Student: The target is a Rap1a immunity protein domain-containing protein from Rhizobium.

Target sequence: MRVAGLVLTCLAMMTTTASAARADGMTVADFLAESHVNPKFLAAIGGAADGVRTMNVYLEVTRKQQKSFCIPPDLGLVPEQTREIAERYLRTHPDDAAKPSGLYALVVIYAYADAFPCRQARHRSERP

Starting binder: MFTLKELEELFDYFKKNPDNIEAILIIASLYGEFRELFEDDDSEEAKELKKKFKDFFDKVFND

Modelled complex:
Amino acid sequence: MRVAGLVLTCLAMMTTTASAARADGMTVADFLAESHVNPKFLAAIGGAADGVRTMNVYLEVTRKQQKSFCIPPDLGLVPEQTREIAERYLRTHPDDAAKPSGLYALVVIYAYADAFPCRQARHRSERP
Amino acid sequence: MFTLKELEELFDYFKKNPDNIEAILIIASLYGEFRELFEDDDSEEAKELKKKFKDFFDKVFND
Repeated sequence: MRVAGLVLTCLAMMTTTASAARADGMTVADFLAESHVNPKFLAAIGGAADGVRTMNVYLEVTRKQQKSFCIPPDLGLVPEQTREIAERYLRTHPDDAAKPSGLYALVVIYAYADAFPCRQARHRSERP
Repeated sequence: MFTLKELEELFDYFKKNPDNIEAILIIASLYGEFRELFEDDDSEEAKELKKKFKDFFDKVFND
């Protein structure tokens, strides 16, 4: 039911009553579009970006967790830039654009990972 | 913006899956949103959320 559960539950619920019970139907794409005219939505994006960037570093430092994305440490990003990165990501990921707006933070994480991949060794597996 | 129901579902998932990195990152991002939008909110609902976030961070920061 959480982030994986929220994501999994929301994906499952897109075919179930939970999606129907959320009659507003706002998607992540709708949320990002609204942030151009509603400063609270843009502020929310900025806060989410700050929170996830901080935790990404904290988990690496304290738990030796591989970072989920690698933003250069001297690169400042204002909320509009995070929105632009997310909007760019969604142009090539329409399934994520259609996700319920409550999942916008997940999209920010994926957009950061897409824009700022880490230079880790890649798996050598190939598809058949 | 998150809803209280969505956040409570995330906290429940984290309690059952405390090593899920994606969940930790999303809850941290929603804390960033909460701090940005509701830092000065004195309602009982906001106070309860602050406590839930504190408990989350205590678990993440403590072994």

Tutor: All structures and binding outcomes here are predictions, not experimental measurements.

Student: What comes of editing the binder with I to T at position 26, S to A at position 29 and F to Y at position 61? The originals touch target L106, A48 and Y58, respectively.

Tutor: Predicted binding is much stronger, making this the current lead. T26 grazes target A105, L106 and I109, while A29 and Y61 keep their partners. Alanine may suit nonpolar target A48 better than serine does, but no edit is isolated.

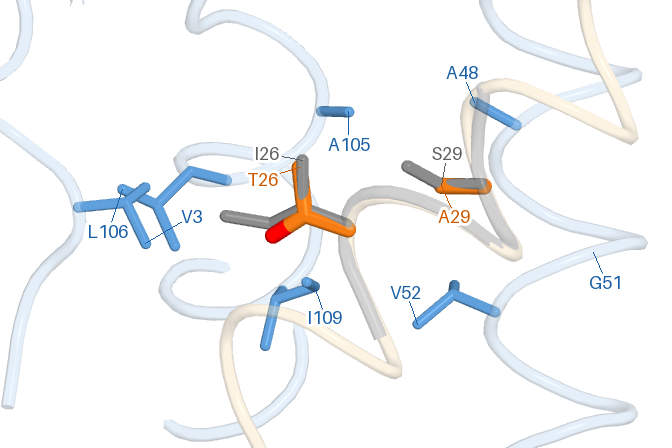
Edits at 26 and 29 (old gray, new orange) near target A48 and L106 (blue). Throughout, dashed lines are the polar contacts of just the one model drawn; a bond that most other predictions lack is treated as absent in the text.

Student: And T to V at position 26, A to V at position 29, L to D at position 37 and F to Y at position 57? L37 meets target K40 and A44; F57 meets target M55.

Tutor: Predicted affinity falls sharply, and no reliable pose emerges. Crowding at 29 or charge at 37 could contribute.

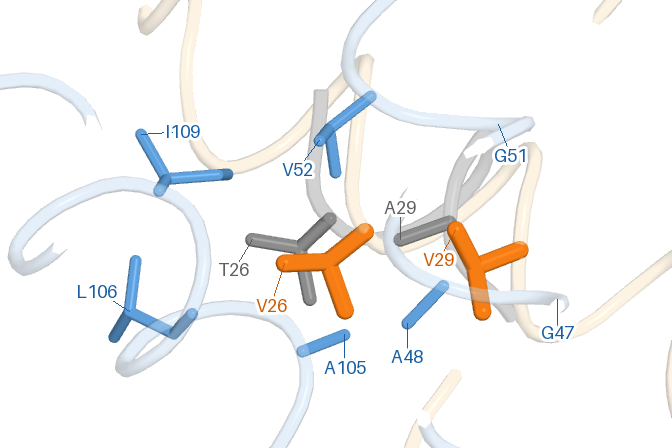
Valines at 26 and 29 near target A48 and L106.

Student: What about L to H at position 10, where leucine touches target V3?

Tutor: Predicted binding is weaker. Histidine meets target G102 instead, and may be too polar here.

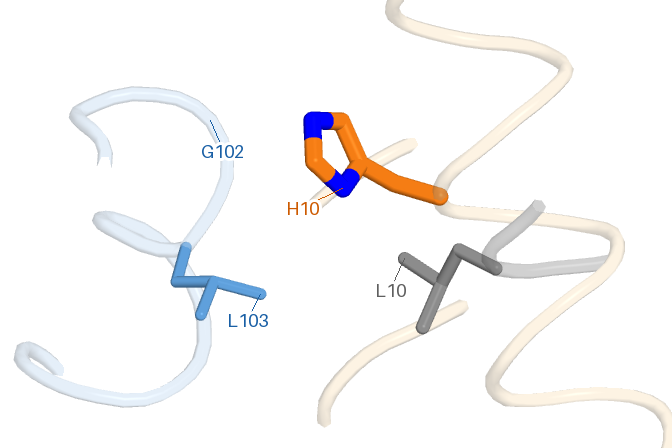
Histidine 10 near target G102 and L103, with the old binder overlaid.

Student: How about L to I at position 10, I to F at position 21 and L to K at position 25? I21 contacts target L59 and Q65; L25 contacts target V52, M55, N56 and I109.

Tutor: This design is predicted to bind far more weakly. Its placement is uncertain, but burying lysine in that largely nonpolar patch is plausibly costly.

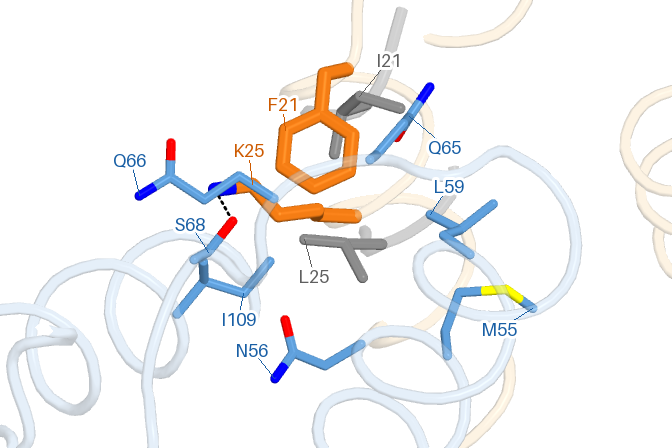
Phenylalanine 21 and lysine 25 near target M55, L59 and I109.

Student: And just I to K at position 21, beside target L59 and Q65?

Tutor: Predicted affinity is about unchanged, so the current lead stays. Lysine keeps both contacts, probably through its long hydrocarbon stem, and hydrogen-bonds to the backbone of target Q66 in a shifted pose.

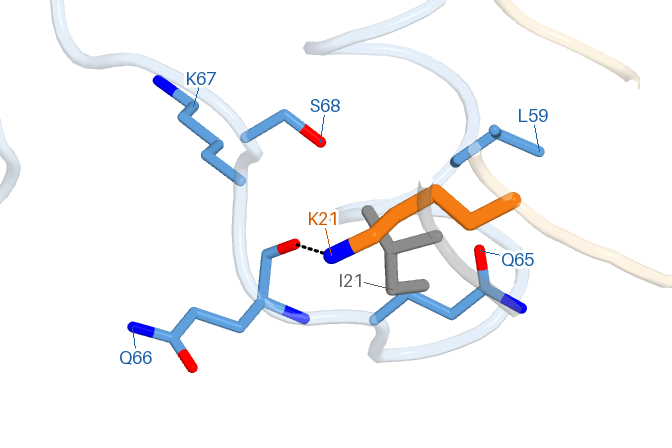
Lysine 21 near target L59, Q65 and Q66.

Student: What of L to F at position 10, T to M at position 26, E to N at position 33 and V to T at position 60? E33 touches target A44 and Y104; V60 touches target M55, Y58 and R63.

Tutor: Predicted binding is much weaker. Hydrogen bonds to target Y104 and R63 survive, but N33 loses target A44, and T60 loses target M55 and Y58. Reduced nonpolar packing may matter.

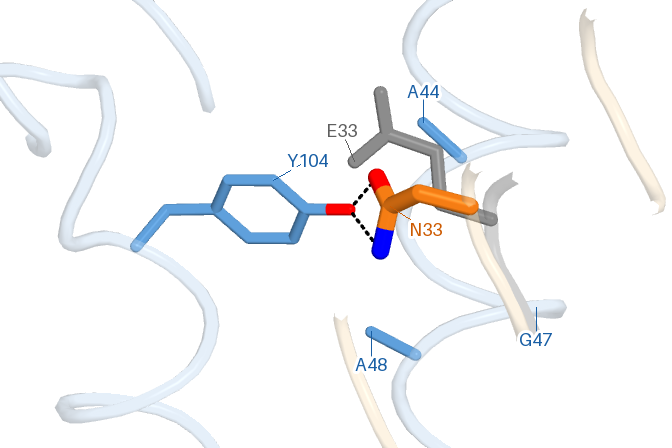
Asparagine 33 near target A44 and Y104.

Student: Consider K to R at position 5, E to F at position 22, V to L at position 60 and Y to W at position 61. K5 grazes target C10; E22 touches target R2 and L106 and hydrogen-bonds to target Y110.

Tutor: Predicted affinity falls steeply. F22 cannot make that hydrogen bond, and binder D63 loses its salt bridge to target R63. Either might contribute, though L60 and W61 stay in contact.

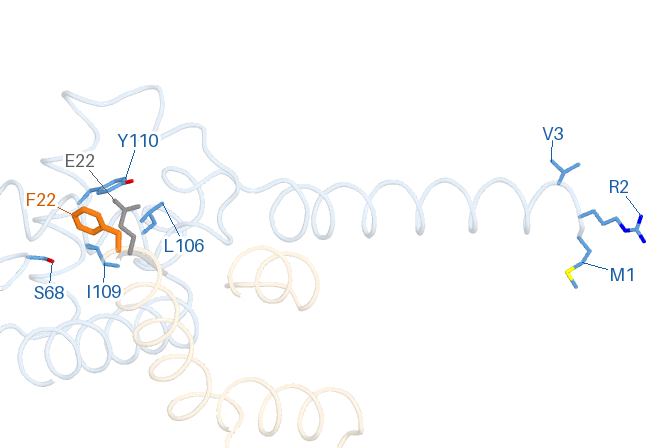
Phenylalanine 22 near target I109 and Y110.

Student: What about I to V at position 24, L to V at position 25 and V to I at position 60? I24 rests against target M55 and L59.

Tutor: Predicted binding is far weaker. The pose shifts; V24 keeps its partners, but V25 loses target N56 and I60 loses target M55. The shorter valines may fill this surface less well.

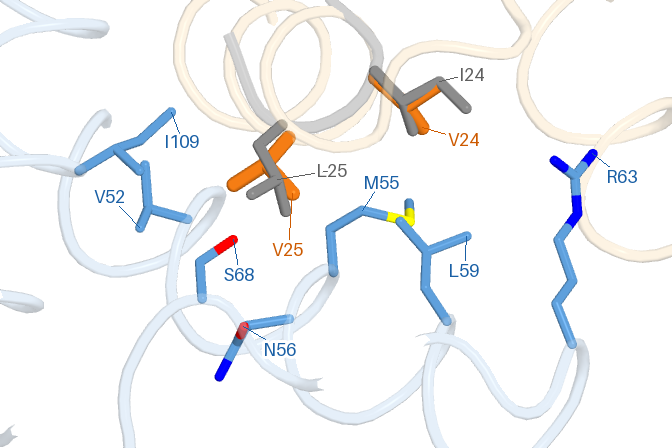
Valines at 24 and 25 near target M55, N56 and L59.

Student: And D to E at position 19, A to Y at position 29 and V to A at position 60? D19, in a loop, brushes target R63; A29 faces target A48.

Tutor: Predicted affinity falls a long way, with no dependable pose. Tyrosine may be too large where the helices meet.

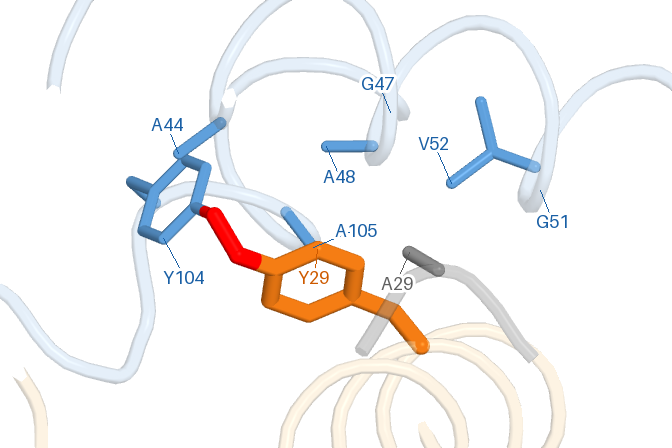
Tyrosine 29 near target A48, G51 and A105.

Student: How do L to Y at position 10, D to E at position 19, N to K at position 20 and A to M at position 29 fare? N20 only skims target M1.

Tutor: The design is predicted to bind much more weakly. Its contacts are unresolved, though bulk at 29 is again a suspect.

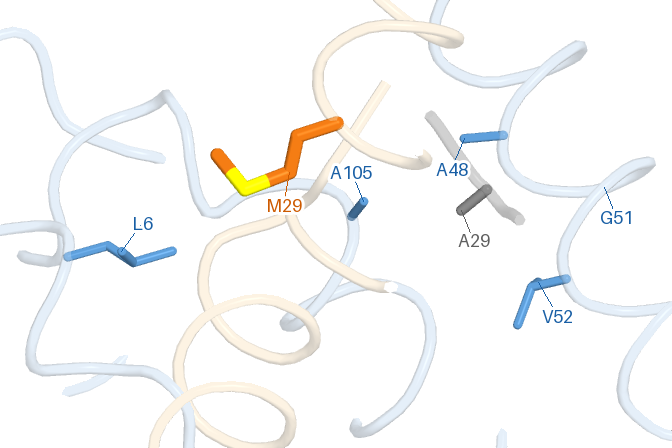
Methionine 29, overlaid on the earlier pose, near target A48 and A105.

Student: What follows from K to A at position 5, A to L at position 28 and L to K at position 37? A28 lies against target M55.

Tutor: Much weaker predicted binding, without a trustworthy pose. Leucine might crowd the target helix, and lysine might repel target K40.

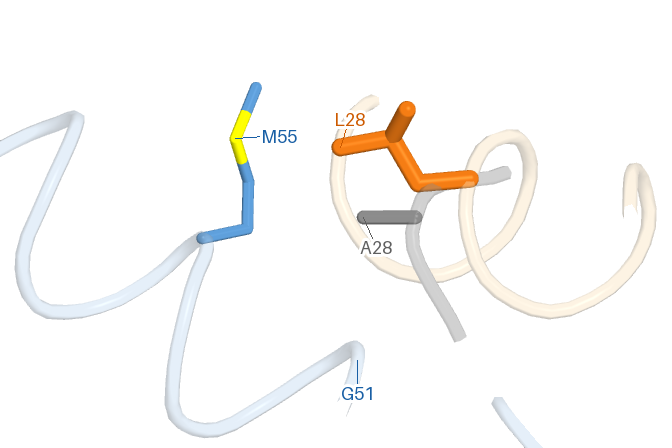
Leucine 28 near target G51 and M55.

Student: And I to V at position 24, A to I at position 29 and L to K at position 30? L30 touches target A105.

Tutor: Predicted affinity falls heavily, and the binder cannot be placed reliably. Both enlarging 29 and charging 30 could disrupt close nonpolar packing.

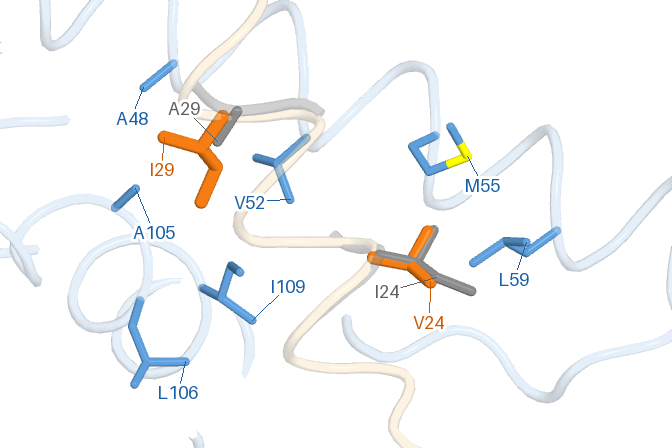
Valine 24 and isoleucine 29, overlaid on the earlier pose, near target M55 and A48.

Student: Take E to D at position 6, Y to F at position 13, I to T at position 24 and R to Q at position 35. E6 grazes target L6, C10 and G102, Y13 touches target V3, and R35 lacks a consistent partner.

Tutor: Predicted binding is far weaker. There is no firm pose to explain it, though polar threonine may suit target M55 and L59 poorly.

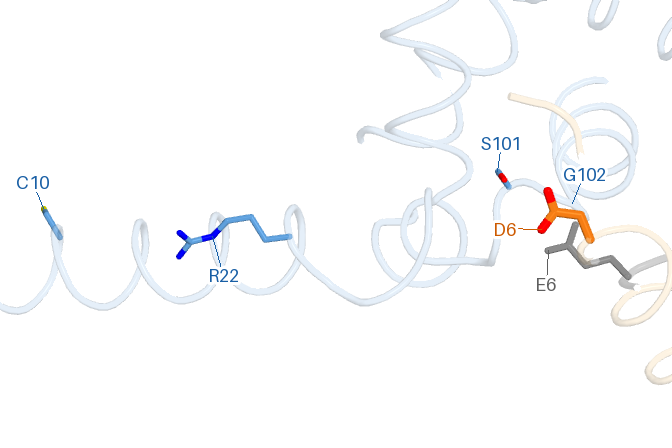
Aspartate 6 near target C10 and G102.

Student: What about F to L at position 2, E to S at position 6, I to K at position 21 and E to K at position 22? F2 has no lasting contact; E22 meets target R2, L106 and Y110.

Tutor: Predicted affinity rises, and this becomes the current lead. In a shifted pose, K21 hydrogen-bonds to target Q66's backbone and K22 lies against target L106 and Y110, while L2 and S6 lack stable partners. K21 alone changed little earlier, and the contacts don't explain the gain.

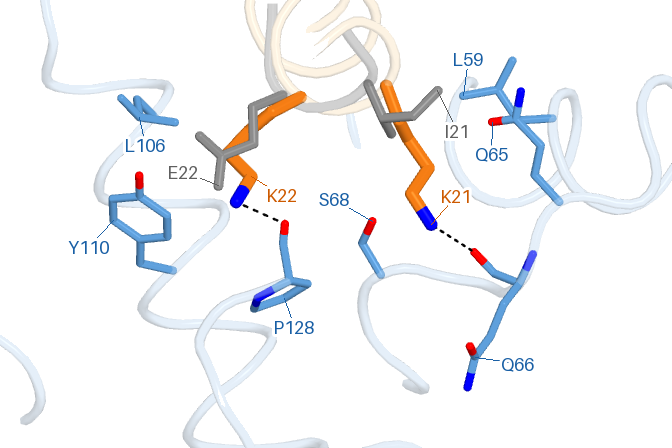
Lysines at 21 and 22 near target Q66 and Y110, with the old binder overlaid.

Student: In this background, what does L to H at position 10 do? Leucine now just brushes target L103.

Tutor: The design is predicted to bind more weakly. Histidine only grazes target G102 and L103. Both single-edit comparisons suggest that nonpolar leucine fits better.

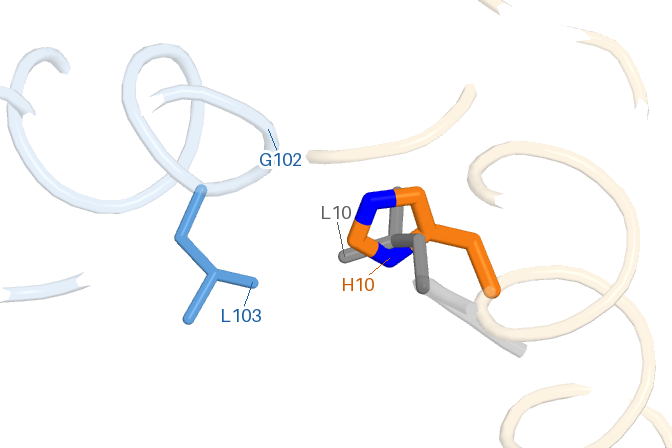
Histidine 10 beside target G102 and L103.

Student: And E to I at position 33? Glutamate touches target A44 and hydrogen-bonds to target Y104.

Tutor: Predicted binding is stronger, so this is now the current lead. The pose shifts, and isoleucine sits against target A44, A48 and A105. Covering these alanines with a nonpolar side chain apparently outweighs the lost hydrogen bond.

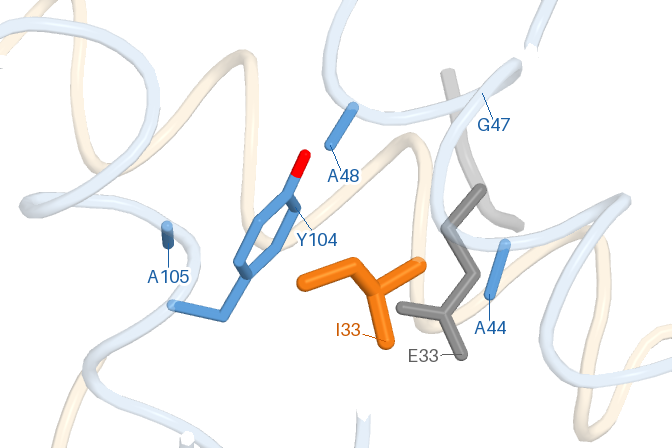
Isoleucine 33 near target A44, A48 and A105.

Student: How about S to N at position 6, where serine has no regular partner?

Tutor: Predicted affinity holds roughly level, and the edit is not kept. Asparagine reaches target D24, perhaps too peripheral a contact to matter.

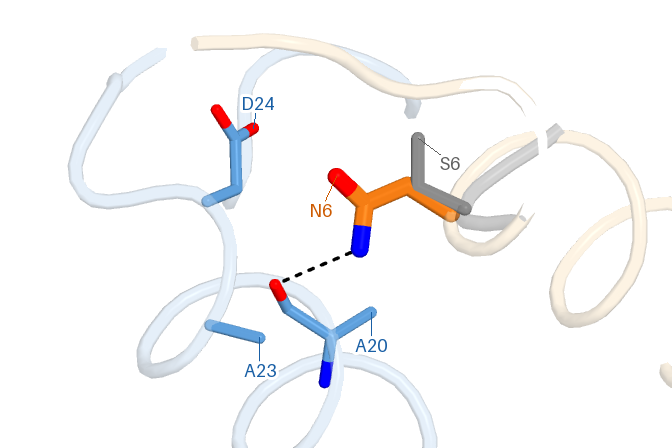
Asparagine 6 near target A23 and D24.

Student: What of T to V at position 3, I to P at position 24 and F to Y at position 57? T3 has no persistent contact; I24 and F57 share target M55.

Tutor: Predicted binding is much weaker, with no credible pose. Proline probably disturbs the binder's second helix, though its effect is not isolated.

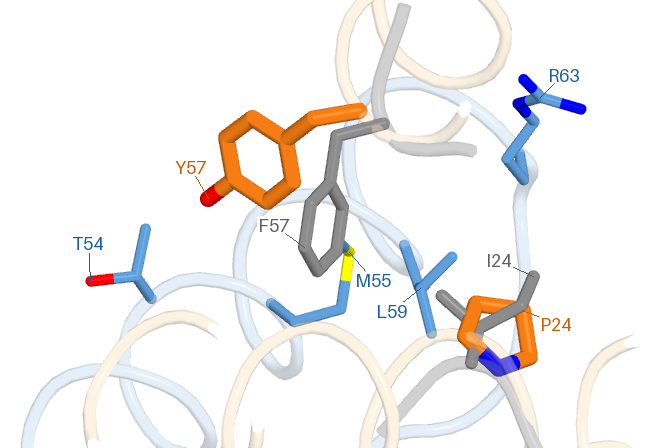
Proline 24 and tyrosine 57 near target M55 and L59.

Student: Which design is best overall?

Tutor: The current lead, predicted to bind far more tightly than the start. It carries L2, S6, K21, K22, T26, A29, I33 and Y61, and its interface is modelled confidently.

Final binder: MLTLKSLEELFDYFKKNPDNKKAILTIAALYGIFRELFEDDDSEEAKELKKKFKDFFDKVYND

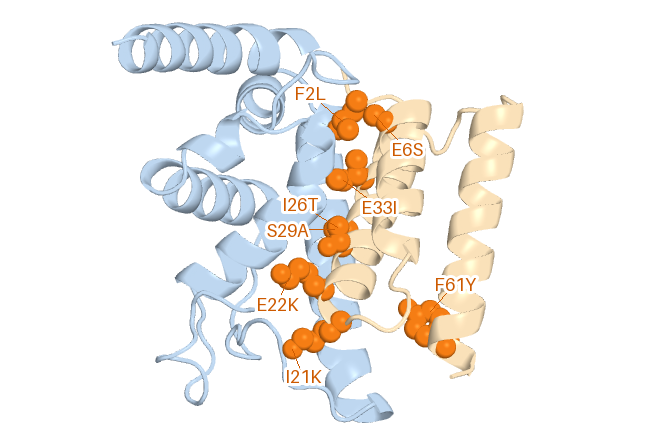
The final complex, with target pale blue, binder pale orange and changed side chains as orange spheres.

Student: So what does this target want from a binder?

Tutor: The predictions favor a closely fitted, mostly nonpolar face on the binder's second helix. I24 and L25 cover target M55, L59 and I109, small A28 and A29 approach target G51 and A48, and L30, I33 and L37 cover the surface around target A44 and A105. Nearby, K21 and K22 offer long stems and hydrogen bonds to target Q66 and Y110. From the other helices, nonpolar L10 meets target L103, while F57, V60 and Y61 gather around target M55.

They disfavor histidine at 10, and designs with bulk at 28 or 29, charge at 25, 30 or 37, or smaller residues or proline at 24. Apart from the histidine, those warnings come from combined edits, so each remains an inference.